# Minibinder edits against a GAD-like domain protein

The target is a GAD-like domain protein from Bacillota.

Target sequence: MIEDFVKVKDVDKETIEKYRGKLPDEYLEIWQEHGYCTFYNGYLKIIDPEEYQALLERSYFLGNVSIPIMATAFGDIITWEKDEFLGIVKYRYGDNDVIQARFKYFMMDVEFGELDEEFFTIEQYDEAVEKYGELEYDECFGYVPLLALGGNESVNNLKKVKMKEHIALIYNMVGEI

Starting binder sequence: MTSVEKRKLRLEESYDTASRLLREGVPVTSKEYQKYIIKVIYFMRVVNLLDPSYDLTPYYKYQ

Backbone model:
Amino acid sequence: MIEDFVKVKDVDKETIEKYRGKLPDEYLEIWQEHGYCTFYNGYLKIIDPEEYQALLERSYFLGNVSIPIMATAFGDIITWEKDEFLGIVKYRYGDNDVIQARFKYFMMDVEFGELDEEFFTIEQYDEAVEKYGELEYDECFGYVPLLALGGNESVNNLKKVKMKEHIALIYNMVGEI
Amino acid sequence: MTSVEKRKLRLEESYDTASRLLREGVPVTSKEYQKYIIKVIYFMRVVNLLDPSYDLTPYYKYQ
């Protein structure tokens, strides 16, 4: 059982029904029970696909077959891709990857504290929170200067930034993933 | 490295790792092996979209 959901806002019933059959049932259950929220010590957030879809489609070559469903504390966007894969677009690295083939297996890893800590850079997240404090729902830790422009991948180079603005900045500077 | 070249490298690395795990006797049901099989399948599809002419025949045994 995941016990650290922090609700930010309800997801209205119309939105839940719009995505029925398009997103995993387990994801829609989170919307019903917890709304738009954060969890996993603030590292993960449940986002509104309507808010991020246009940005994803402009910035990611599979964006038009992907639904943006979660974000990490580093502004990576986790996607439900082609109704099959839990993917991740890591704007900080200019790259994408796959996490799992079933949403529920990812959530089991979350529940048992078994996320791949190197893949998700959990240690650096913990250090950033200790150094800079917790993120607001609309924020992420962004590297300034950007890694693509020669910025160092270190906690000292992280700042709290507005997540959508930071993703757009990266896309405008380095192009489509 | 271009976007397509990066994904081809990811595919090759995932395939090589999965093959090595099999040679070392890691069970095909293990979380470790399954992680790389998911990546091979995923990146085969991505590479096919980015470069439809690329020969994916060596990777088909994992589909």
């Amino acid at each position: 059982m995941i016990e650290d959901f922090v609700k930010v806002k309800d997801v209205d019933k119309e939105t839940i029904e719009k995505y029925r059959g398009k997103l995993p049932d387990e994801y829609l259950e989170i919307w019903q029970e917890h709304g738009y929220c954060t969890f996993y010590n603030g590292y993960l957030k449940i986002i509104d696909p309507e808010e991020y879809q246009a940005l994803l489609e402009r910035s990611y070559f599979l964006g038009n077959v992907s639904i943006p469903i979660m974000a990490t504390a580093f502004g990576d966007i986790i996607t439900w891709e082609k109704d099959e894969f839990l993917g991740i677009v890591k704007y900080r690295y200019g790259d994408n990857d796959v996490i799992q083939a079933r949403f529920k297996y990812f959530m089991m890893d979350v529940e048992f504290g078994e996320l791949d800590e190197e893949f998700f850079t959990i240690e650096q997240y913990d250090e950033a929170v200790e150094k800079y404090g917790e993120l607001e729902y609309d924020e992420c830790f962004g590297y300034v200067p950007l890694l693509a422009l020669g910025g160092n991948e270190s906690v000292n180079n992280l700042k709290k930034v507005k997540m959508k603005e930071h993703i757009a900045l990266i896309y405008n500077m380095v192009g489509e993933i | 490295m271009t976007s397509v070249e990066k994904r081809k490298l990811r595919l090759e690395e995932s395939y090589d790792t999965a093959s090595r795990l099999l040679r070392e006797g890691v069970p095909v049901t293990s979380k470790e092996y399954q992680k790389y099989i998911i990546k091979v399948i995923y990146f085969m599809r991505v590479v096919n979209l980015l470069d439809p002419s690329y020969d994916l025949t060596p990777y088909y045994k994992y589909q």

All structures and binding effects described here are computed predictions, not measurements.

## Trial 1: arginine 7 to methionine

Arg7, on the binder's first helix, lies against target Phe61 and Ile177 and hydrogen-bonds to Asn96. With methionine there, the modelled interface improves greatly, and this design becomes the running best. Met7 keeps only the Phe61 contact, while binder Ser3 also settles against that ring. An uncharged, flexible side chain probably suits this hydrophobic surface.

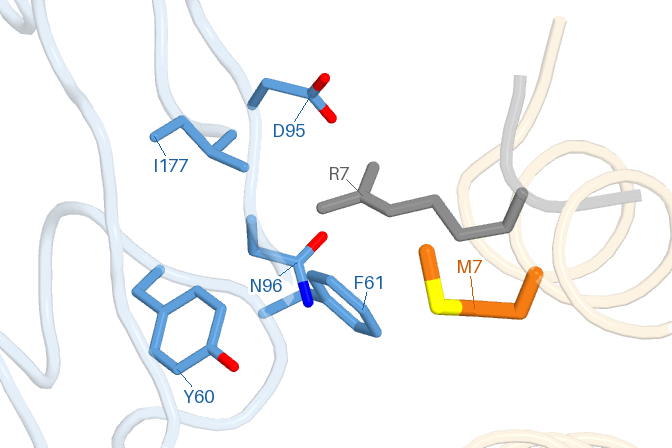
Arginine 7 (gray) to methionine (orange), with target residues including Phe61, Asn96 and Ile177 in blue. Here and below, any dashes link polar atoms that lie close in one sampled model; the text counts only contacts that most of the models share.

## Trial 2: serine 3 to aspartate, isoleucine 41 to histidine, leucine 49 to isoleucine

Ser3 touches target Phe61; on the second helix, Ile41 grazes target Phe85, and Leu49 grazes Leu62 and Val65. The calculation disfavors the combination. Asp3 stays on Phe61 and Ile49 meets target Lys82, but binder Lys6 loses its links to target Gly94 and Asp95. Added negative charge may suit this acidic target poorly, though no edit is isolated.

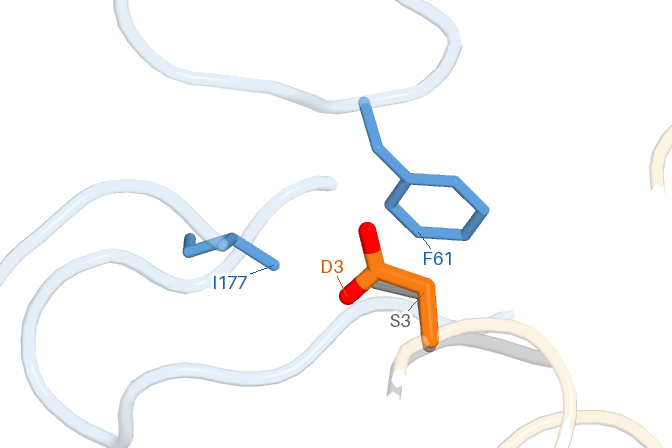
Serine 3 to aspartate, beside target Phe61 and Ile177.

## Trial 3: lysine 31 to glutamate, leucine 49 to phenylalanine

Lys31 forms salt bridges with target Asp109 and Glu114, while Leu49 makes only glancing contact. Predicted binding is about unchanged. Glu31 now faces like charges, and Phe49 rests on target Leu62 and Val65. Better packing may offset repulsion, or neither position may matter much.

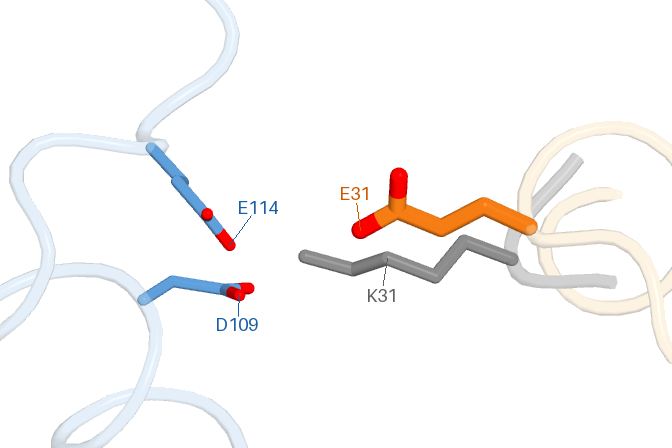
Lysine 31 to glutamate, with target Asp109 and Glu114.

## Trial 4: tyrosine 42 to arginine, valine 46 to isoleucine

Tyr42 hydrogen-bonds to target Glu81 and lies against Phe85 and Val98; Val46 touches target Phe61 and Leu62. The variant is a poorer predicted binder. It docks differently, with Arg42 pairing with target Asp116 and Ile46 meeting Val98, Gln100 and Ala101. Losing the aromatic ring may unseat the original arrangement.

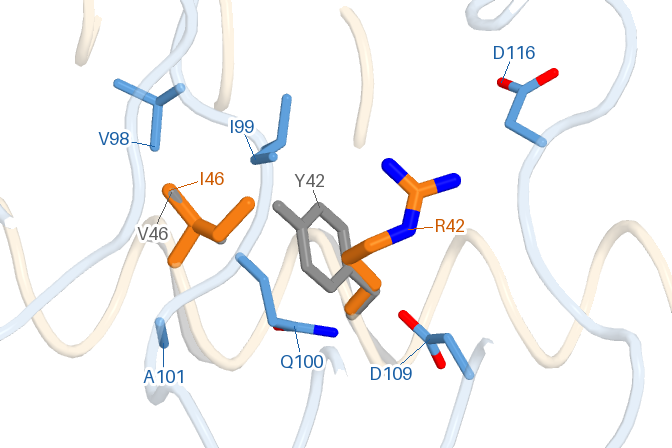
Tyrosine 42 to arginine and valine 46 to isoleucine near target Val98, Gln100 and Asp116, with the old binder overlaid on the new pose.

## Trial 5: serine 3 to lysine

Lysine replaces Ser3, which touches target Phe61. The calculation has no clear preference. Lys3 adds contact with target Ile177 and a hydrogen bond to the Glu176 backbone, perhaps balanced by binder Lys6 releasing the target's Gly94 backbone.

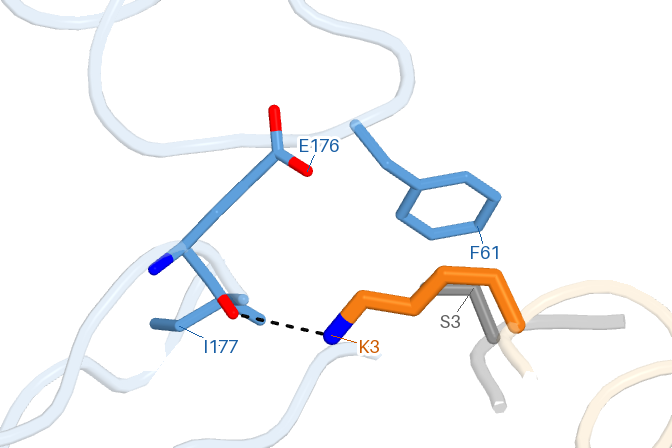
Serine 3 to lysine, with target Phe61, Glu176 and Ile177.

## Trial 6: isoleucine 38 to threonine

Ile38 sits among target Phe85, Val98 and Ala101. With threonine, the modelled interface holds about level. Thr38 touches target Phe85 and Gln100, suggesting that a smaller branched residue suffices.

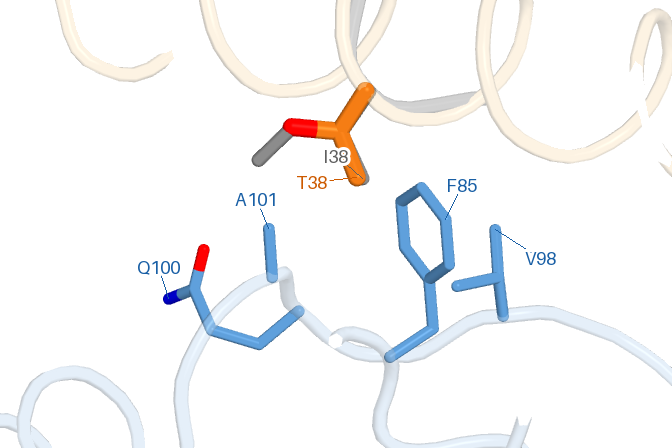
Isoleucine 38 to threonine, among target Phe85, Val98, Gln100 and Ala101.

## Trial 7: tyrosine 42 to tryptophan

Tyr42 combines ring packing with a hydrogen bond to target Glu81. Tryptophan is disfavored by the calculation. It keeps the packing and reaches target Leu62, but the hydrogen bond disappears, as does binder Lys6's bridge to target Asp95. Extra bulk apparently cannot replace the tyrosine hydroxyl.

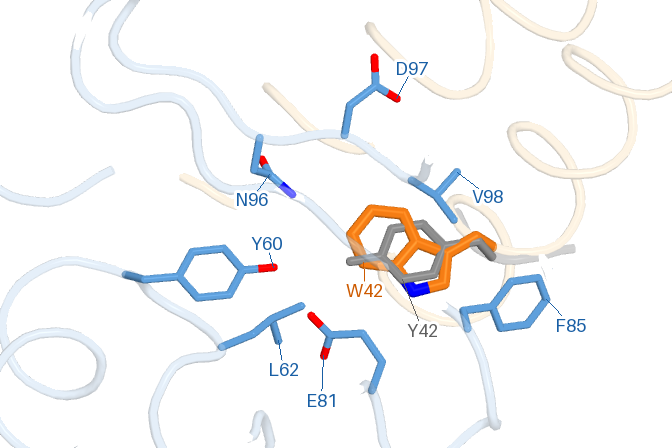
Tyrosine 42 to tryptophan, with target Leu62, Glu81, Phe85 and Val98.

## Trial 8: methionine 7 to arginine, leucine 50 to phenylalanine

Met7 and Leu50 both lean on target Phe61. The pair of edits leaves predicted binding close to the running best. Arg7 regains its hydrogen bond to target Asn96, and Phe50 spans Phe61 and Leu62. Since arginine alone fares much worse than methionine, Phe50 plausibly compensates.

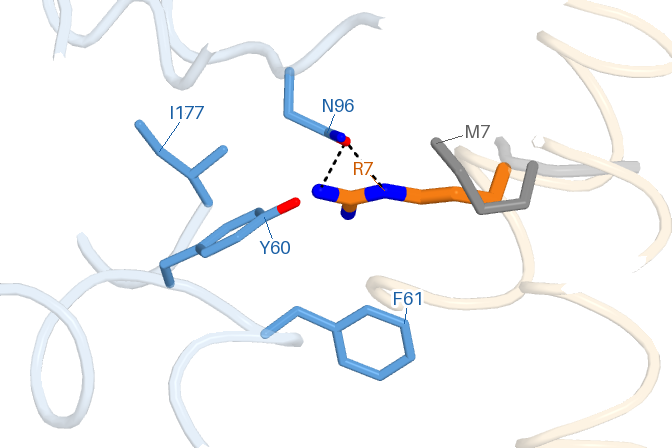
Methionine 7 to arginine, near target Phe61 and Asn96.

## Trial 9: phenylalanine 43 to tyrosine

Phe43 only brushes target Asp97. Adding a hydroxyl makes little difference to the calculation. Tyr43 hydrogen-bonds to Asp97, but binder Val46 slips off target Phe61, possibly cancelling the gain.

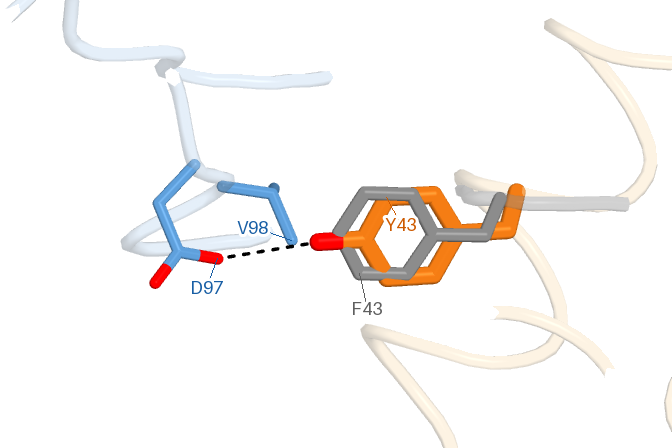
Phenylalanine 43 to tyrosine, beside target Asp97 and Val98.

## Trial 10: lysine 31 to histidine, isoleucine 38 to valine, arginine 45 to phenylalanine

Lys31 pairs with target Asp109 and Glu114, and Arg45 with Glu84; Ile38 and Arg45 both touch target Phe85. The modelled interface neither improves nor deteriorates appreciably. Those salt bridges vanish, while Val38 contacts target Val98, Gln100 and Ala101, and Phe45 covers Lys82 and Phe85. Packing may stand in for charge pairing.

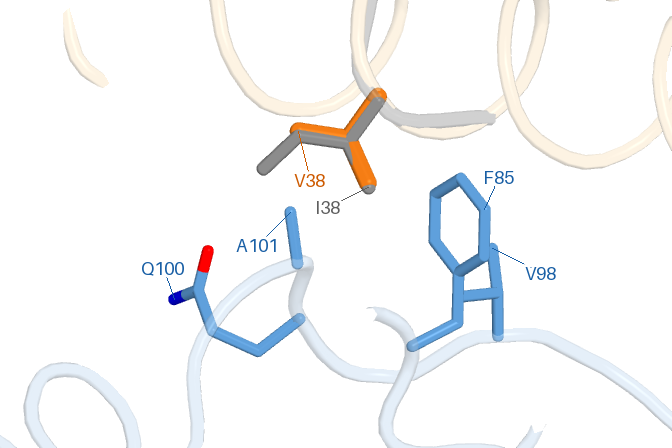
Isoleucine 38 to valine, with target Phe85, Val98, Gln100 and Ala101.

## Trial 11: methionine 7 to glutamine, tyrosine 42 to tryptophan, arginine 45 to leucine

Met7 rests on target Phe61, Tyr42 bonds to target Glu81, and Arg45 pairs with target Glu84. The result is a far poorer predicted binder. Gln7 keeps Phe61 and bonds to target Asn96, but Trp42 and Leu45 offer packing without the former polar links. Tryptophan is already disfavored alone, and a polar residue at position 7 probably adds to the cost.

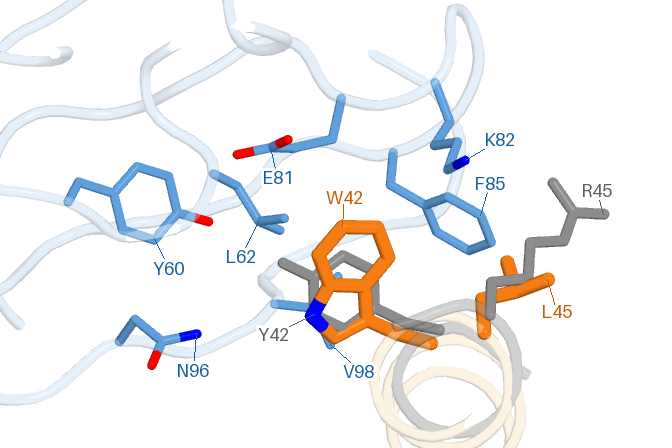
Tyrosine 42 to tryptophan and arginine 45 to leucine, near target Glu81, Lys82 and Phe85.

## Trial 12: serine 3 to histidine, arginine 10 to lysine

Ser3 touches target Phe61, while Arg10 engages target Asp95 and the Asn96 backbone. The calculation favors these edits, and both join Met7 in the running best. Lys10 preserves arginine's contacts, and His3 adds packing and a backbone hydrogen bond at target Ile177. Binder Lys35 and Tyr42 regain links to target Asp116 and Tyr60, respectively. The histidine ring may help, but Lys3 makes similar contacts without benefit, so neither edit can take sole credit.

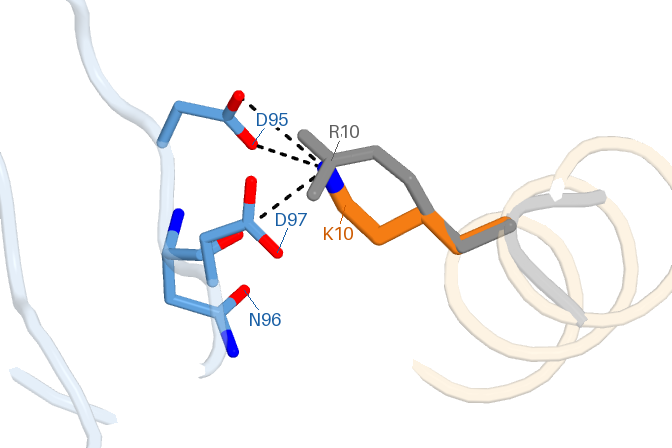
Arginine 10 to lysine, with target Asp95, Asn96 and Asp97.

## Trial 13: methionine 7 to valine, lysine 35 to glutamate

Met7 contacts target Phe61, and Lys35 pairs with target Asp116. The modelled interface deteriorates. Val7 still reaches Phe61, but Glu35 finds no lasting partner. Charge reversal, the shorter side chain at position 7, or both could be responsible.

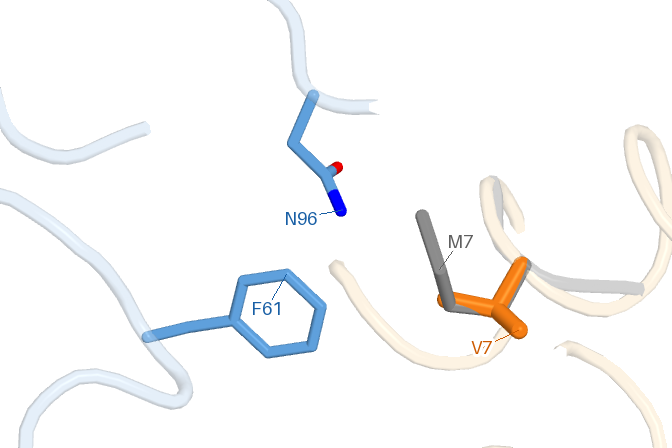
Methionine 7 to valine, beside target Phe61 and Asn96.

## Trial 14: isoleucine 41 to arginine

Ile41 hardly reaches target Phe85. Arginine gives a comparable predicted binder. Arg41 lies along Phe85 and pairs with target Glu84, while binder Tyr42 loses its bond to target Tyr60. Binder Arg45 already engages Glu84, so the new bridge may be redundant.

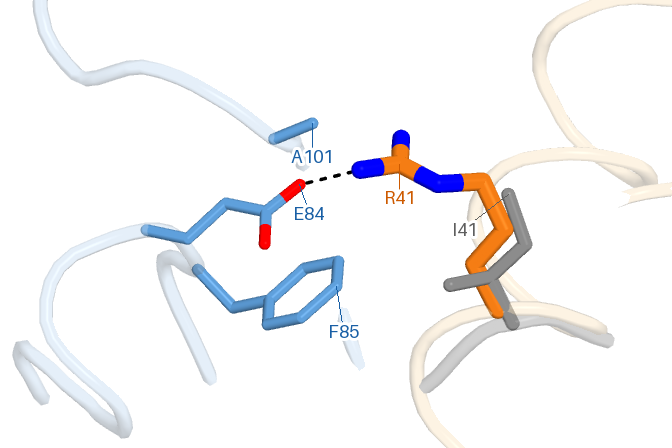
Isoleucine 41 to arginine, with target Glu84 and Phe85.

## Trial 15: lysine 39 to arginine

Lys39 pairs with target Asp97 and lies against Val98. The calculation is essentially indifferent to the swap. Arg39 reproduces these contacts, suggesting that either long, positive side chain serves.

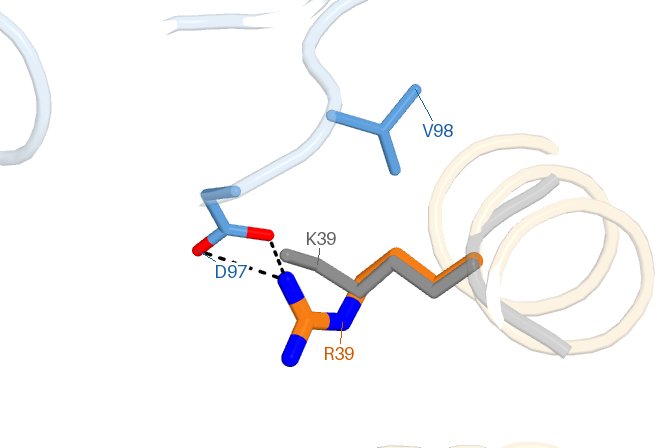
Lysine 39 to arginine, near target Asp97 and Val98.

## Trial 16: methionine 7 to tryptophan, phenylalanine 43 to glutamate

Met7 sits on target Phe61, and Phe43 skims target Asp97. The modelled interface deteriorates sharply. Trp7 touches target Phe61 and Asn96, Glu43 has no stable contact, and binder His3, Lys10 and Lys39 all lose interactions. The bulky ring may displace its neighbours, and glutamate may be repelled by Asp97.

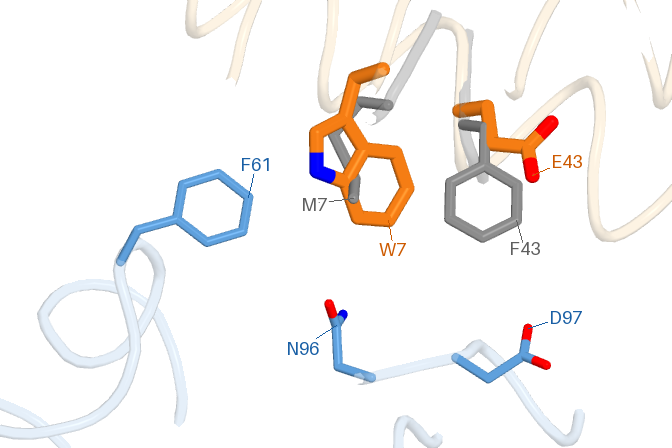
Methionine 7 to tryptophan and phenylalanine 43 to glutamate, with target Phe61, Asn96 and Asp97.

## Trial 17: serine 19 to glutamate, isoleucine 41 to arginine, arginine 45 to isoleucine

Ser19 has no regular target partner, Ile41 grazes target Phe85, and Arg45 engages target Lys82, Glu84 and Phe85. Together the edits give a better predicted binder, and all enter the running best. Arg41 takes over the Glu84 bridge, Ile45 keeps the packing on Lys82 and Phe85, and Glu19 remains unengaged. Arg41 alone is neutral, so the gain may come from relieving repulsion between neighbouring arginines, although an indirect effect of Glu19 is possible.

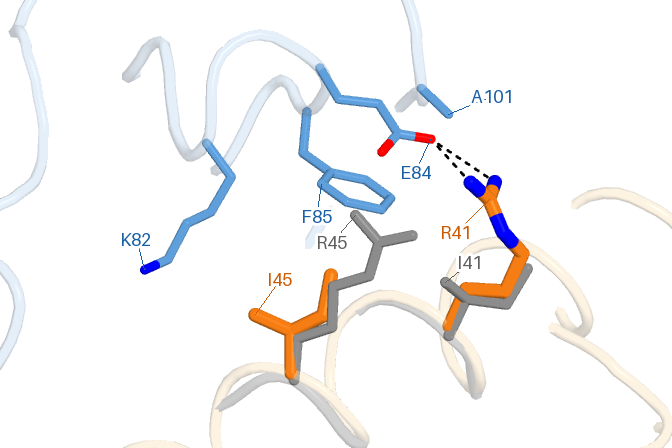
Arginine 45 to isoleucine and isoleucine 41 to arginine, near target Lys82, Glu84 and Phe85.

## Trial 18: isoleucine 38 to valine, isoleucine 45 to alanine, leucine 49 to tyrosine

Ile38 and Ile45 both contact target Phe85, while Leu49 brushes target Leu62. Predicted binding stays about level, and the running best stands. Val38 and Ala45 let go of Phe85, but Tyr49 settles on target Leu62 and Val65, perhaps making up the difference.

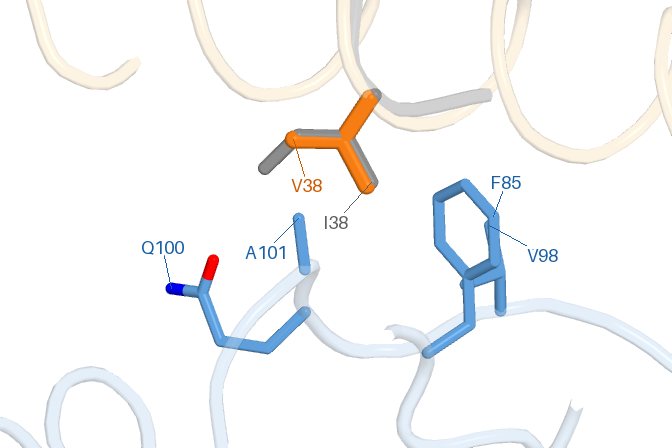
Isoleucine 38 to valine, among target Phe85, Val98, Gln100 and Ala101.

## The resulting design

The overall best comes from trial 17 and is a far better predicted binder than the start. It carries His3, Met7, Lys10, Glu19, Arg41 and Ile45.

Final sequence: MTHVEKMKLKLEESYDTAERLLREGVPVTSKEYQKYIIKVRYFMIVVNLLDPSYDLTPYYKYQ

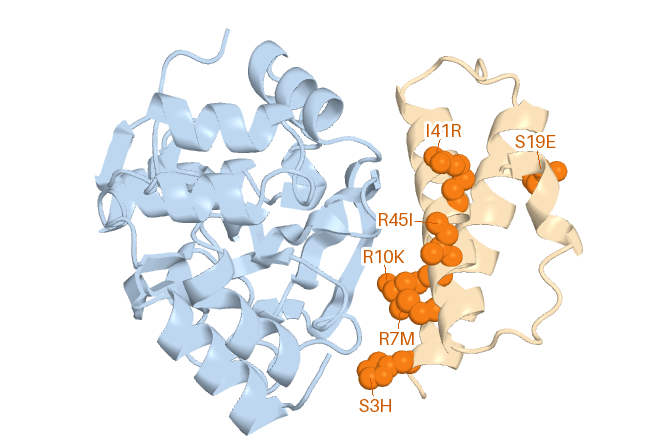
The final complex, with the target pale blue, the binder pale orange and side chains that differ from the start as orange spheres.

## What this target wants from a binder

The predictions favor hydrophobic cover for target Phe61, supplied by binder Met7, Val46 and Leu50, with His3 alongside. Methionine at position 7 is the clearest single gain. Target Phe85 and Val98 form another packing surface, where binder Tyr42 is preferred, probably because it also hydrogen-bonds to target Glu81. Nearby, position 38 accepts smaller branched residues, and the best design combines arginine at 41 with a hydrophobic residue at 45.

Around these patches, positive side chains at binder positions 10, 31, 35 and 39 meet the target's acidic residues, though the charge at 31 appears dispensable. Extra polar contacts alone often bring no predicted gain. The calculations argue against replacing Tyr42 or using arginine at 7 without compensation. Less firmly, because those edits come in combinations, they also disfavor glutamine, valine or tryptophan at 7 and acidic residues at 3, 35 and 43.